The target is a DUF2087 domain-containing protein from Brevibacterium.

Target sequence: MTHHAGFKARIRARMRATGENFTQARSALQAERDEQLALGQAFRDKTLRSFAVGDLRLDGTLRSIPARRRQRVVILLELLHRFESDRRYSETEVNALLRSAHGDVAYLRRELIEYGFMRRAESIYWLSAERPRRWGSESQETAALEDEWFAGAEARSARSCALEDGEDSTGGPPQPLAGAQDDDAQSNSARDDHAPGPRTRPSKPVRFPPGPDLVERGHHHA

Starting minibinder sequence: PSIFDSYFARFYFLYRRILEQDNEYLFNKLADLLRDDDDEDDAFFRALLKRYRKYKAERRRAQ

The predicted pose of the binder on its target:
């Protein structure tokens, strides 16, 4: 028996409960998902207005670290955007990426691990590939935001694998068109066109000992 | 006014869903989101939710 009920299984369960046809049940579940995401995004916007100055995804600053777990999840998810998929980081590099956010960098770093958003082994850090399992009650607002992050992380990881495999794949995608993906996402994110000053990139290379860890970082099957 | 500001666009979307569906669940979630905030940008939506609640109470009394 699978724990993972597919979206189609949810549709059919709704059909049985309501008498709706497949199209009606699918549309209702999609609308519910859109509503939950909008609630999560509104909660994020309020949290960021209360706690952030500038763009936390890049080099913004926290006025304070939220004491409430739901608000802290929002902050942590924003900070995750500073990291690249399929890349490994030393602790010093993680600290450098987080330093503009708040002086208590060690606390933020520990929270990223504790919430399952990042993984660590032998002082090496990387983004989690899969949404962490939650043992306690979970708000719909933060659940929607986590789903949003991990859906995007899967797409980013697939692009990284294609880029790193490009030398081996004759006739593979001729180019990962970051611009084309930006065009697809641009209609929602380009509404303001307000760009603060130049972005700080967390792309400085990190020297790790050569080994399978770097190769395995480029192959993501999650 | 333009709804290009993502902040107002999200709250407006949720408010429209509340009105269209008479959705008490969404109303309660949005009201809870706005309750503990002295942000003046939220005052417009708090007033809309207060107006909606008053309208519903009056309709229930009339029926």
């Amino acid at each position: 028996m699978t724990h993972h009920a597919g979206f189609k299984a949810r549709i059919r369960a709704r059909m049985r409960a309501t008498g709706e046809n497949f199209t009606q049940a699918r549309s209702a579940l999609q609308a519910e998902r859109d509503e939950q995401l909008a609630l999560g995004q509104a909660f994020r916007d309020k949290t960021l207005r209360s706690f952030a100055v500038g763009d936390l995804r890049l080099d913004g600053t926290l006025r304070s670290i939220p004491a409430r777990r739901r608000q802290r999840v929002v902050i942590l998810l924003e900070l995750l955007h500073r990291f690249e998929s399929d890349r490994r980081y030393s602790e010093t590099e993680v600290n450098a990426l987080l330093r503009s956010a708040h002086g208590d960098v060690a606390y933020l770093r520990r929270e990223l691990i504790e919430y399952g958003f990042m993984r660590r082994a032998e002082s090496i850090y990387w983004l989690s590939a899969e949404r962490p399992r939650r043992w306690g009650s979970e708000s719909q607002e933060t659940a929607a935001l986590e789903d949003e992050w991990f859906a995007g992380a899967e797409a980013r990881s697939a692009r990284s694998c294609a880029l790193e495999d490009g030398e081996d794949s004759t006739g593979g995608p001729p180019q990962p068109l970051a611009g084309a993906q930006d065009d697809d996402a641009q209609s929602n994110s380009a509404r303001d066109d307000h760009a603060p000053g130049p972005r700080t990139r967390p792309s400085k290379p990190v020297r790790f000992p050569p080994g399978p860890d770097l190769v395995e970082r480029g192959h993501h099957h999650a | 006014p333009s709804i290009f500001d993502s902040y107002f666009a999200r709250f407006y979307f949720l408010y429209r869903r509340i009105l269209e569906q008479d959705n008490e669940y969404l109303f309660n979630k949005l009201a809870d989101l706005l309750r503990d905030d002295d942000d003046e940008d939220d005052a417009f939506f708090r007033a809309l939710l207060k107006r909606y609640r008053k309208y519903k109470a009056e309709r229930r009394r009339a029926q």

All structures and outcomes here are computed predictions, plausible but not confirmed by measurement.

## Trial 1: Asp42

Problem: What is the effect of phenylalanine in place of Asp42, in the binder's third helix?

Solution: Predicted binding is about the same, and the starting design remains the running best. Asp42 forms salt bridges with target Lys46 and Arg49, which phenylalanine cannot do. The variant has no reliable placement on the target, so it is unclear why this costs so little.

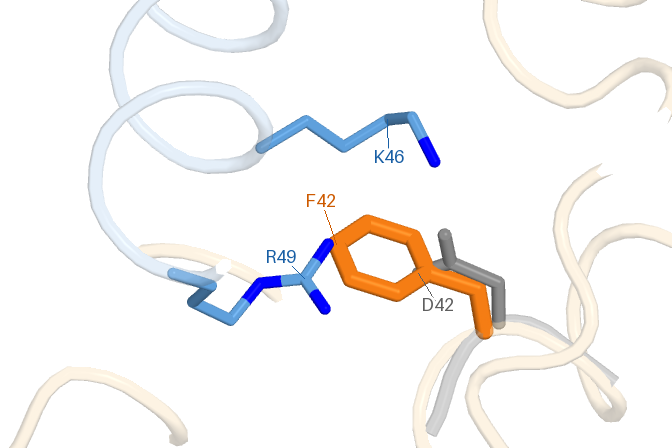
Phenylalanine (orange) in place of binder Asp42 (gray), overlaid on the earlier pose, with target Lys46 and Arg49 (blue). The close-ups each come from a single predicted structure, whose polar contacts are dashed; the discussion ignores those that don't recur across predictions.

## Trial 2: Leu14 and Asp42

Problem: How does the binder fare with glutamate in place of both Leu14, in the first helix, and Asp42?

Solution: It is predicted to bind worse, and neither replacement is kept. Leu14 rests against target Ala38 and Leu39, a nonpolar patch that probably suits a charge poorly. Glutamate at 42 keeps the charge but lengthens the side chain. The new arrangement is uncertain, and either replacement could contribute.

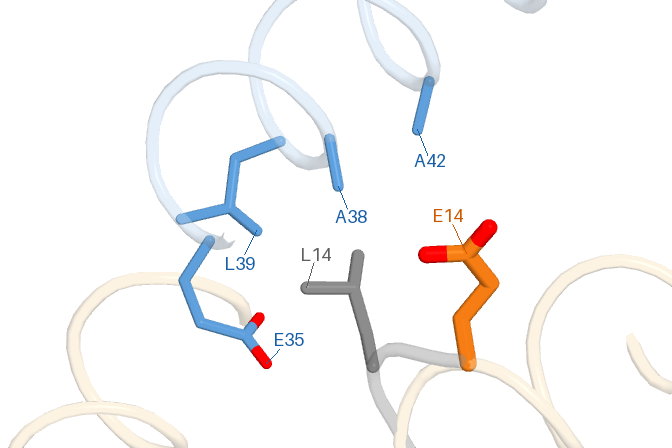
Glutamate in place of binder Leu14, with target Glu35, Ala38, Leu39 and Ala42.

## Trial 3: Arg10 and Gln21

Problem: What follows from tyrosine in place of Arg10 and arginine in place of Gln21, both in the binder's first helix?

Solution: Predicted binding hardly changes, so the running best stands. Arg10 hydrogen-bonds to target Gln41 and pairs with Asp45, but lies near the like charge of Arg44. Tyrosine instead packs against target Gln41 and Ala42, and the binder shifts so that its Tyr7 also meets Ala42. Arg21 loses glutamine's faint contact with target Glu35. Gains and losses may cancel.

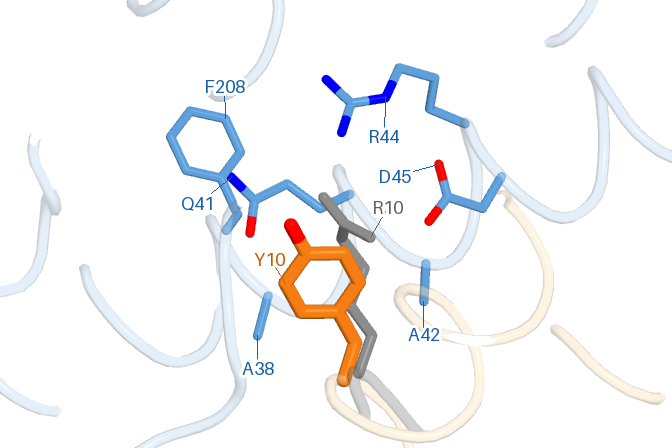
Tyrosine in place of binder Arg10, overlaid in the new pose, with target Gln41, Ala42, Arg44 and Asp45.

## Trial 4: Leu26 and Leu30

Problem: In the binder's second helix, what comes of glutamine in place of Leu26 and isoleucine in place of Leu30?

Solution: This variant is predicted to bind worse and is set aside. Leu26 lies against target Glu35 and Leu39, while Leu30 just grazes Leu39. A polar amide may cover that surface less well, and isoleucine favors helices less than leucine does. With no dependable pose, both explanations are tentative.

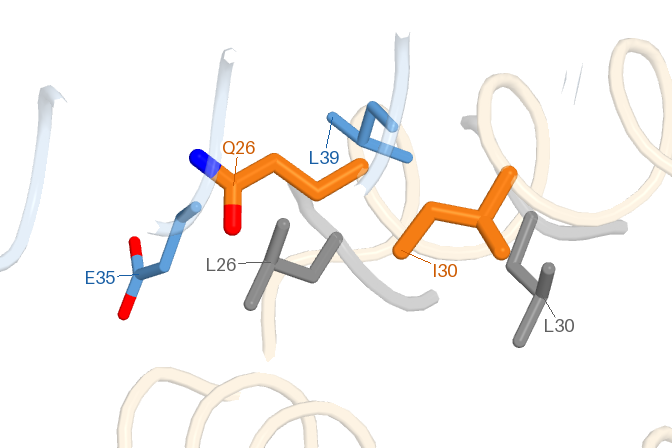
Glutamine and isoleucine in place of binder Leu26 and Leu30, overlaid on the earlier pose, with target Glu35 and Leu39.

## Trial 5: Arg10 and Tyr25

Problem: What happens with serine in place of Arg10 and, in the binder's second helix, alanine in place of Tyr25?

Solution: The design is predicted to bind better and becomes the running best. Serine gives up arginine's bonds to target Gln41 and Asp45, escapes the repulsion from Arg44, and sits against Ala42. Alanine loses tyrosine's hydrogen bond to target Gln140. As the binder shifts, its Ile3 reaches target Leu48 and its Asp41 pairs with target Arg49. Smaller side chains may allow a better fit, though neither replacement can be credited alone.

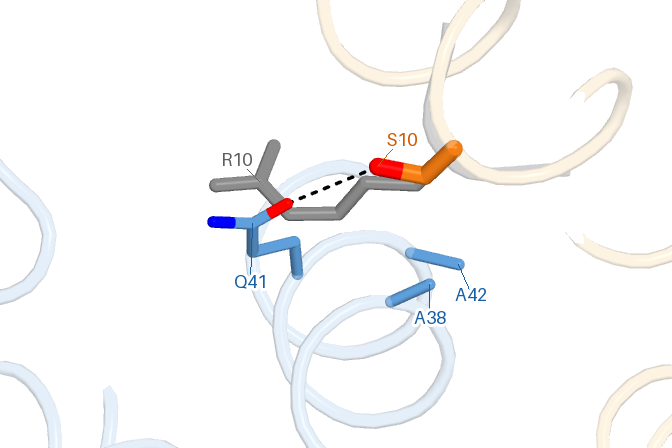
Serine in place of binder Arg10, overlaid in the new pose, with target Ala38, Gln41 and Ala42.

## Trial 6: Leu14 and Glu20

Problem: How does the binder respond to alanine in place of Leu14 and glutamine in place of Glu20, both in its first helix?

Solution: It is predicted to bind far worse, and both are dropped. Leu14 fits against target Glu35, Ala38 and Leu39, whereas Glu20 has no lasting contact. The variant cannot be placed with confidence, but the likelier cause is that alanine is too small to fill leucine's space.

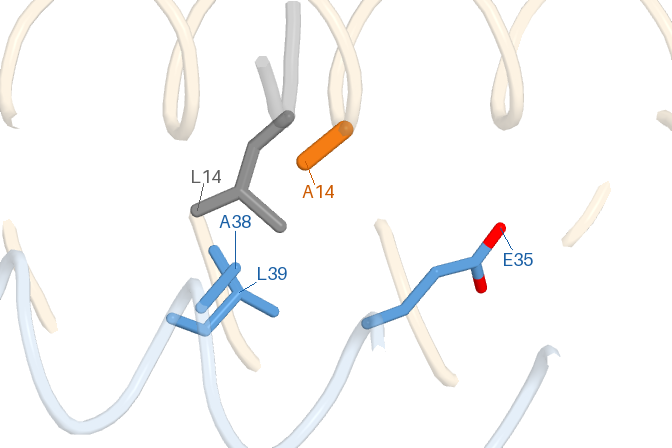
Alanine in place of binder Leu14, with target Glu35, Ala38 and Leu39.

## Trial 7: Gln21

Problem: What does arginine in place of the binder's Gln21 do on its own?

Solution: The result is predicted to bind better and is the new running best. A glancing contact with target Glu35 becomes one with Ala31. The pose shifts, bringing binder Leu48 against target Leu214 and breaking the salt bridge from binder Asp37 to target Lys46. These contacts do not clearly explain the gain. The same replacement brings no net benefit alongside Tyr10 in trial 3, so its value may depend on the rest of the binder.

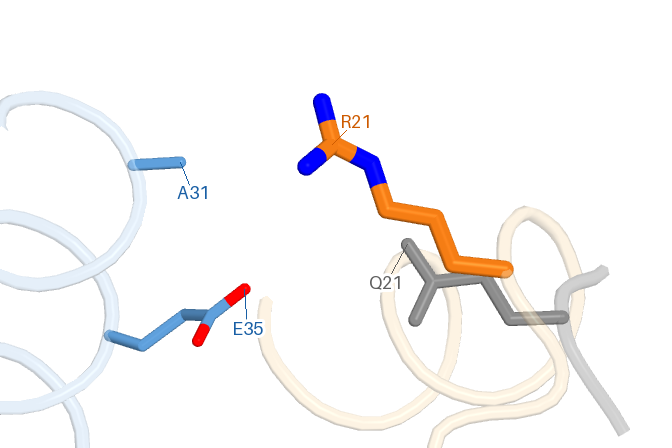
Arginine in place of binder Gln21, with target Ala31 and Glu35.

## Trial 8: Leu14 and Leu26

Problem: What if the binder carries valine in place of Leu14 and serine in place of Leu26?

Solution: It is predicted to bind much worse, leaving the running best unchanged. Both leucines press against target Glu35 and Leu39, and Leu14 also covers Ala38. Valine is shorter and serine is small and polar, so together they probably leave this patch poorly covered. No trustworthy pose emerges to check this.

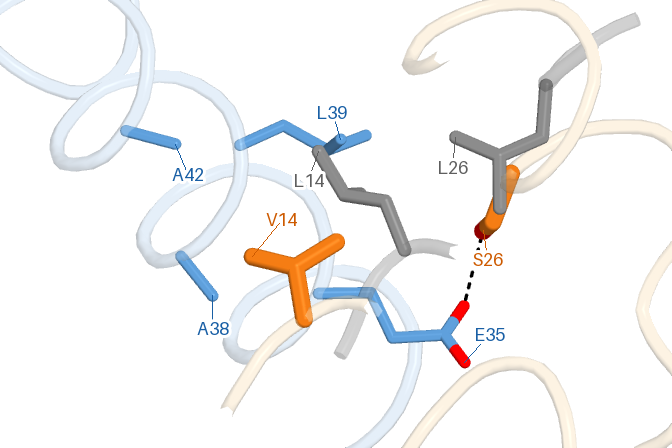
Valine and serine in place of binder Leu14 and Leu26, with target Glu35, Ala38, Leu39 and Ala42.

## Trial 9: Asp41

Problem: What is the effect of asparagine in place of Asp41, in the binder's third helix?

Solution: The variant is predicted to bind about as well and is not carried forward. In the running best, Asp41 only brushes target Arg49. Asparagine packs against that arginine, while binder Leu48 slips off target Leu214. The negative charge at 41 therefore seems dispensable.

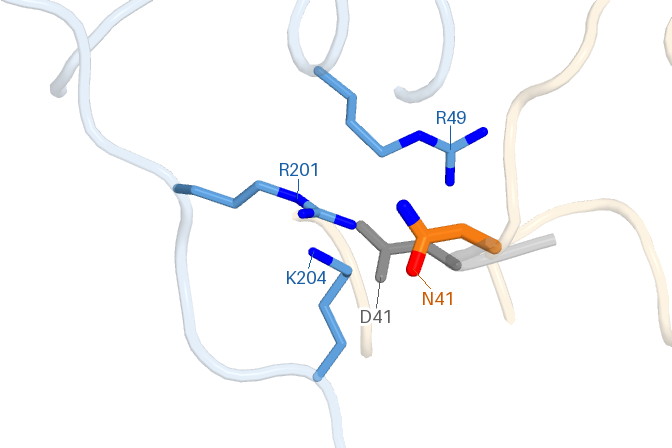
Asparagine in place of binder Asp41, with target Arg49, Arg201 and Lys204.

## Trial 10: Asp36

Problem: How does glutamate in place of Asp36 fare, in the loop between the binder's second and third helices?

Solution: The design is predicted to bind far worse, so aspartate stays. Asp36 has no stable target partner, while the longer glutamate forms a salt bridge with target Arg70. However, the binder moves: its Arg17 loses a hydrogen bond to the backbone of target Ala31, and its Leu48 leaves target Leu214. The new bridge may draw the binder away from a better position.

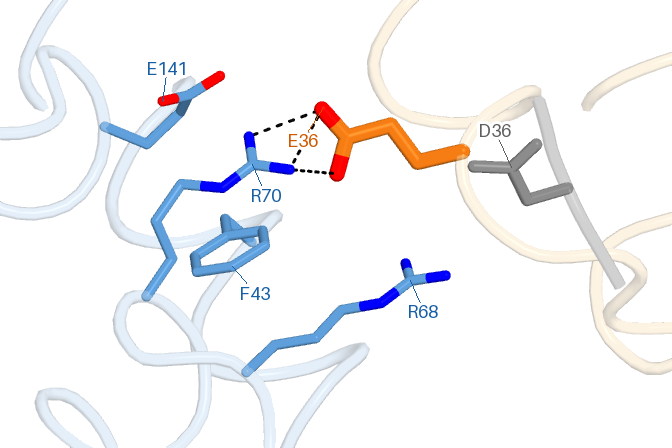
Glutamate in place of binder Asp36, with target Phe43, Arg68, Arg70 and Glu141.

## Trial 11: Leu14 and Phe44

Problem: What comes of tyrosine in place of Leu14, with methionine in place of Phe44 in the binder's third helix?

Solution: Predicted binding is far worse, and the pair is discarded. Phe44 makes no consistent target contact, so suspicion falls on tyrosine, whose ring may be too bulky for leucine's place against target Glu35, Ala38 and Leu39. The pose is unresolved, and methionine's share is unknown.

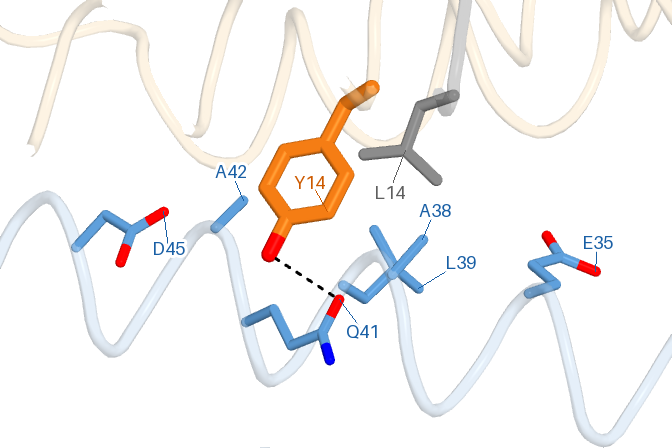
Tyrosine in place of binder Leu14, with target Glu35, Ala38, Leu39 and Ala42.

## Trial 12: Phe45

Problem: What happens with serine in place of Phe45, in the binder's third helix?

Solution: This variant is predicted to bind much worse, and phenylalanine is retained. Phe45 has no persistent contact with the target and the variant has no reliable pose, so contacts do not explain the loss. The ring may support the binder's own hydrophobic core, which a small polar residue would do poorly.

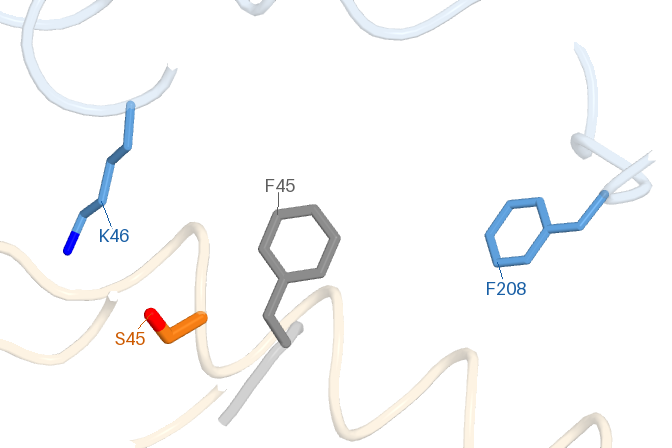
Serine in place of binder Phe45, with target Lys46 and Phe208.

## Trial 13: Leu19 and Arg51

Problem: How does the binder fare with histidine in place of Leu19, in its first helix, and glutamate in place of Arg51, in its third?

Solution: It is predicted to bind worse, so the running best holds. Arg51 lies against target Asp213, a contact glutamate loses, perhaps because like charges repel. Leu19 has no steady partner, and histidine only skims target Pro212. In the shifted pose, binder Tyr7 meets target Arg49 and binder Asp37 pairs with target Lys46, but binder Ile3 leaves target Asp45.

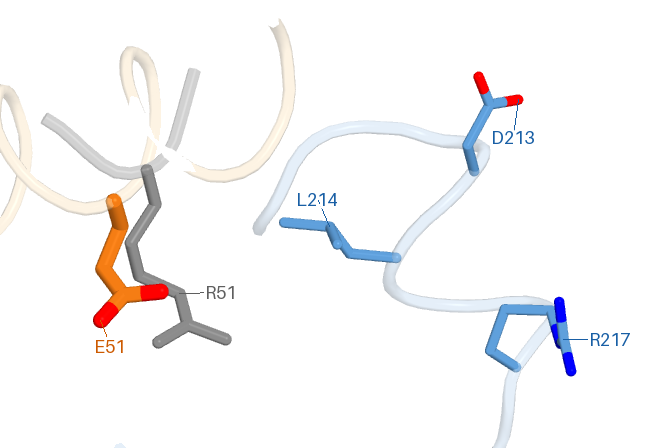
Glutamate in place of binder Arg51, with target Asp213, Leu214 and Arg217.

## Trial 14: Tyr12 and Arg51

Problem: What follows from isoleucine in place of Tyr12, in the binder's first helix, and methionine in place of Arg51?

Solution: The design is predicted to bind far worse and is not kept. Tyr12 rests on target Phe208 and Arg51 on target Asp213, and both contacts disappear. The shifted binder sets its Leu33 against target Leu39 and pairs its Asp36 with target Arg68, apparently without making up the loss. The aromatic ring, the positive charge or both may matter.

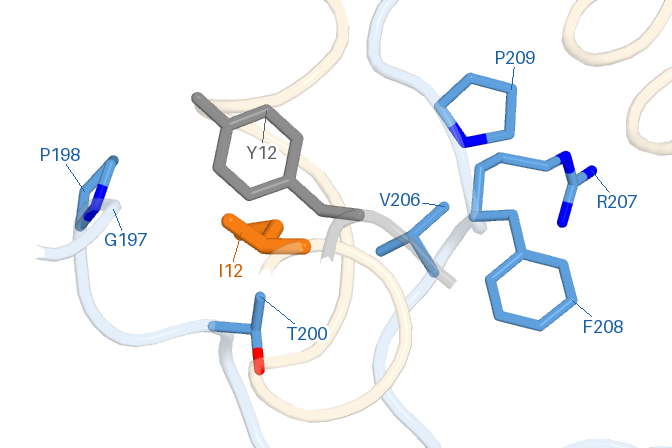
Isoleucine in place of binder Tyr12, with target Val206, Arg207, Phe208 and Pro209.

## Trial 15: Phe44

Problem: What does aspartate in place of the binder's Phe44 do?

Solution: Predicted binding stays level, and the running best is unchanged. Phenylalanine has no regular target contact, and aspartate merely grazes target Val206. The binder shifts, its Tyr7, Asp36 and Asp37 gaining contacts with target Arg49, Arg68 and Lys46 respectively, while its Leu48 loses target Leu214. Position 44 appears far more tolerant than neighboring Phe45.

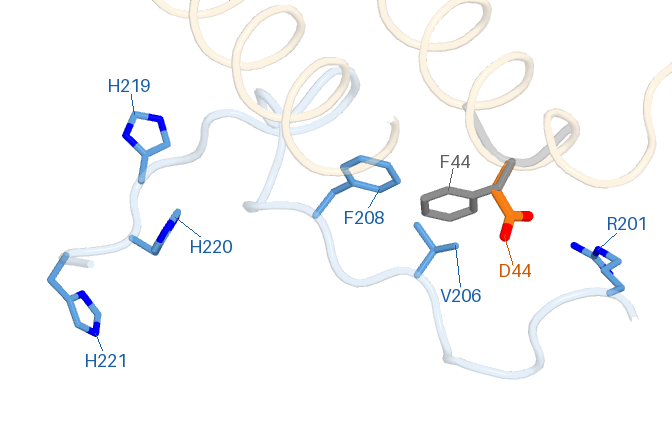
Aspartate in place of binder Phe44, with target Arg201, Val206 and Phe208.

## Trial 16: Tyr7 and Phe44

Problem: What if the binder has tryptophan in place of Tyr7, in its first helix, and alanine in place of Phe44?

Solution: It is predicted to bind better and takes over as the running best. Tyr7 packs against target Ala42 and Asp45. Tryptophan keeps Ala42 and the backbone hydrogen bond with Asp45, and reaches target Arg49, where a broad ring suits arginine's flat charged group. Position 44 remains without a steady contact. With the shift, binder Asp37 regains its bridge to target Lys46, and binder Leu48 leaves target Leu214. Tryptophan is a plausible contributor, but it is not tested alone.

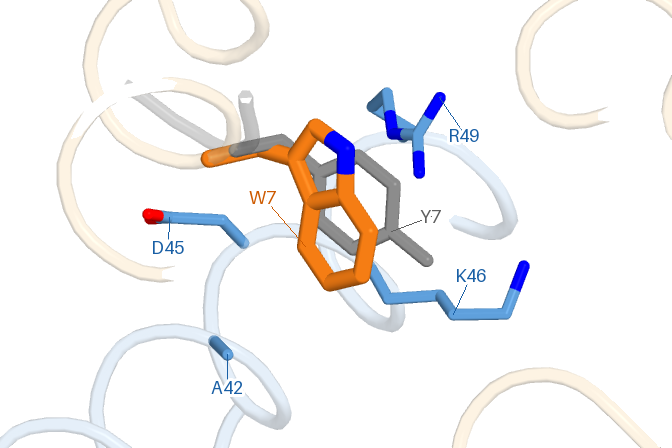
Tryptophan in place of binder Tyr7, with target Ala42, Asp45, Lys46 and Arg49.

## Trial 17: Leu19 and Ala44

Problem: How does the binder respond to tryptophan in place of Leu19 and glutamine in place of Ala44?

Solution: This design is predicted to bind better, and both replacements join the running best. Neither position holds a stable target contact before or after, so contacts do not account for the gain. The pose shifts, which may point to an indirect effect of either replacement.

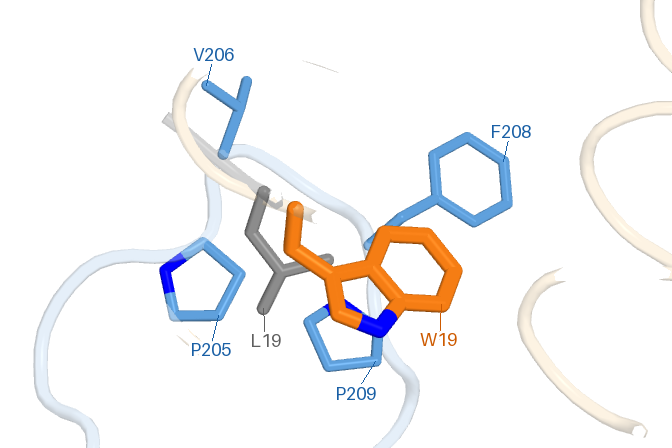
Tryptophan in place of binder Leu19, with target Pro205, Val206, Phe208 and Pro209.

## What the target wants

The overall best comes from trial 17 and has this sequence: PSIFDSWFASFYFLYRRIWERDNEALFNKLADLLRDDDDEDDAQFRALLKRYRKYKAERRRAQ

It differs from the start at Trp7, Ser10, Trp19, Arg21, Ala25 and Gln44. It is predicted to bind far better, with a confidently modelled interface.

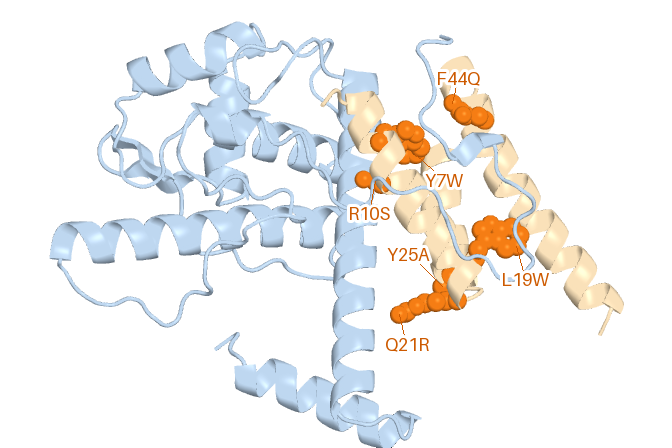
The final complex, with the target pale blue, the binder pale orange and side chains that differ from the start as orange spheres.

The predictions favor a binder that covers the target helix from Asp34 to Arg49. Its nonpolar middle takes hydrophobic side chains: binder Phe13 and Leu14 over target Ala38, Leu14 also over target Leu39, and binder Leu33 on target Ala42 and Phe43. Binder Leu26 and Ile3 add packing at the two ends. A large aromatic at binder position 7 and a small residue at 10 also appear to suit the area around target Ala42, though each arrives with a second replacement.

Around this patch, the modelled interface matches charges: binder Arg17 with target Glu35, binder Asp37 with target Lys46, and binder Asp42, which may be dispensable, with target Lys46 and Arg49. The predictions also favor Arg21 and Phe45 in the binder, and keeping Tyr12 and Arg51 together, while positions 41 and 44 allow some variety.

They disfavor lengthening binder Asp36 to glutamate, even for a new salt bridge. They also go against every variant tried with a charged, smaller or bulkier residue in place of Leu14, or a polar one in place of Leu26, although each of these carries another replacement too.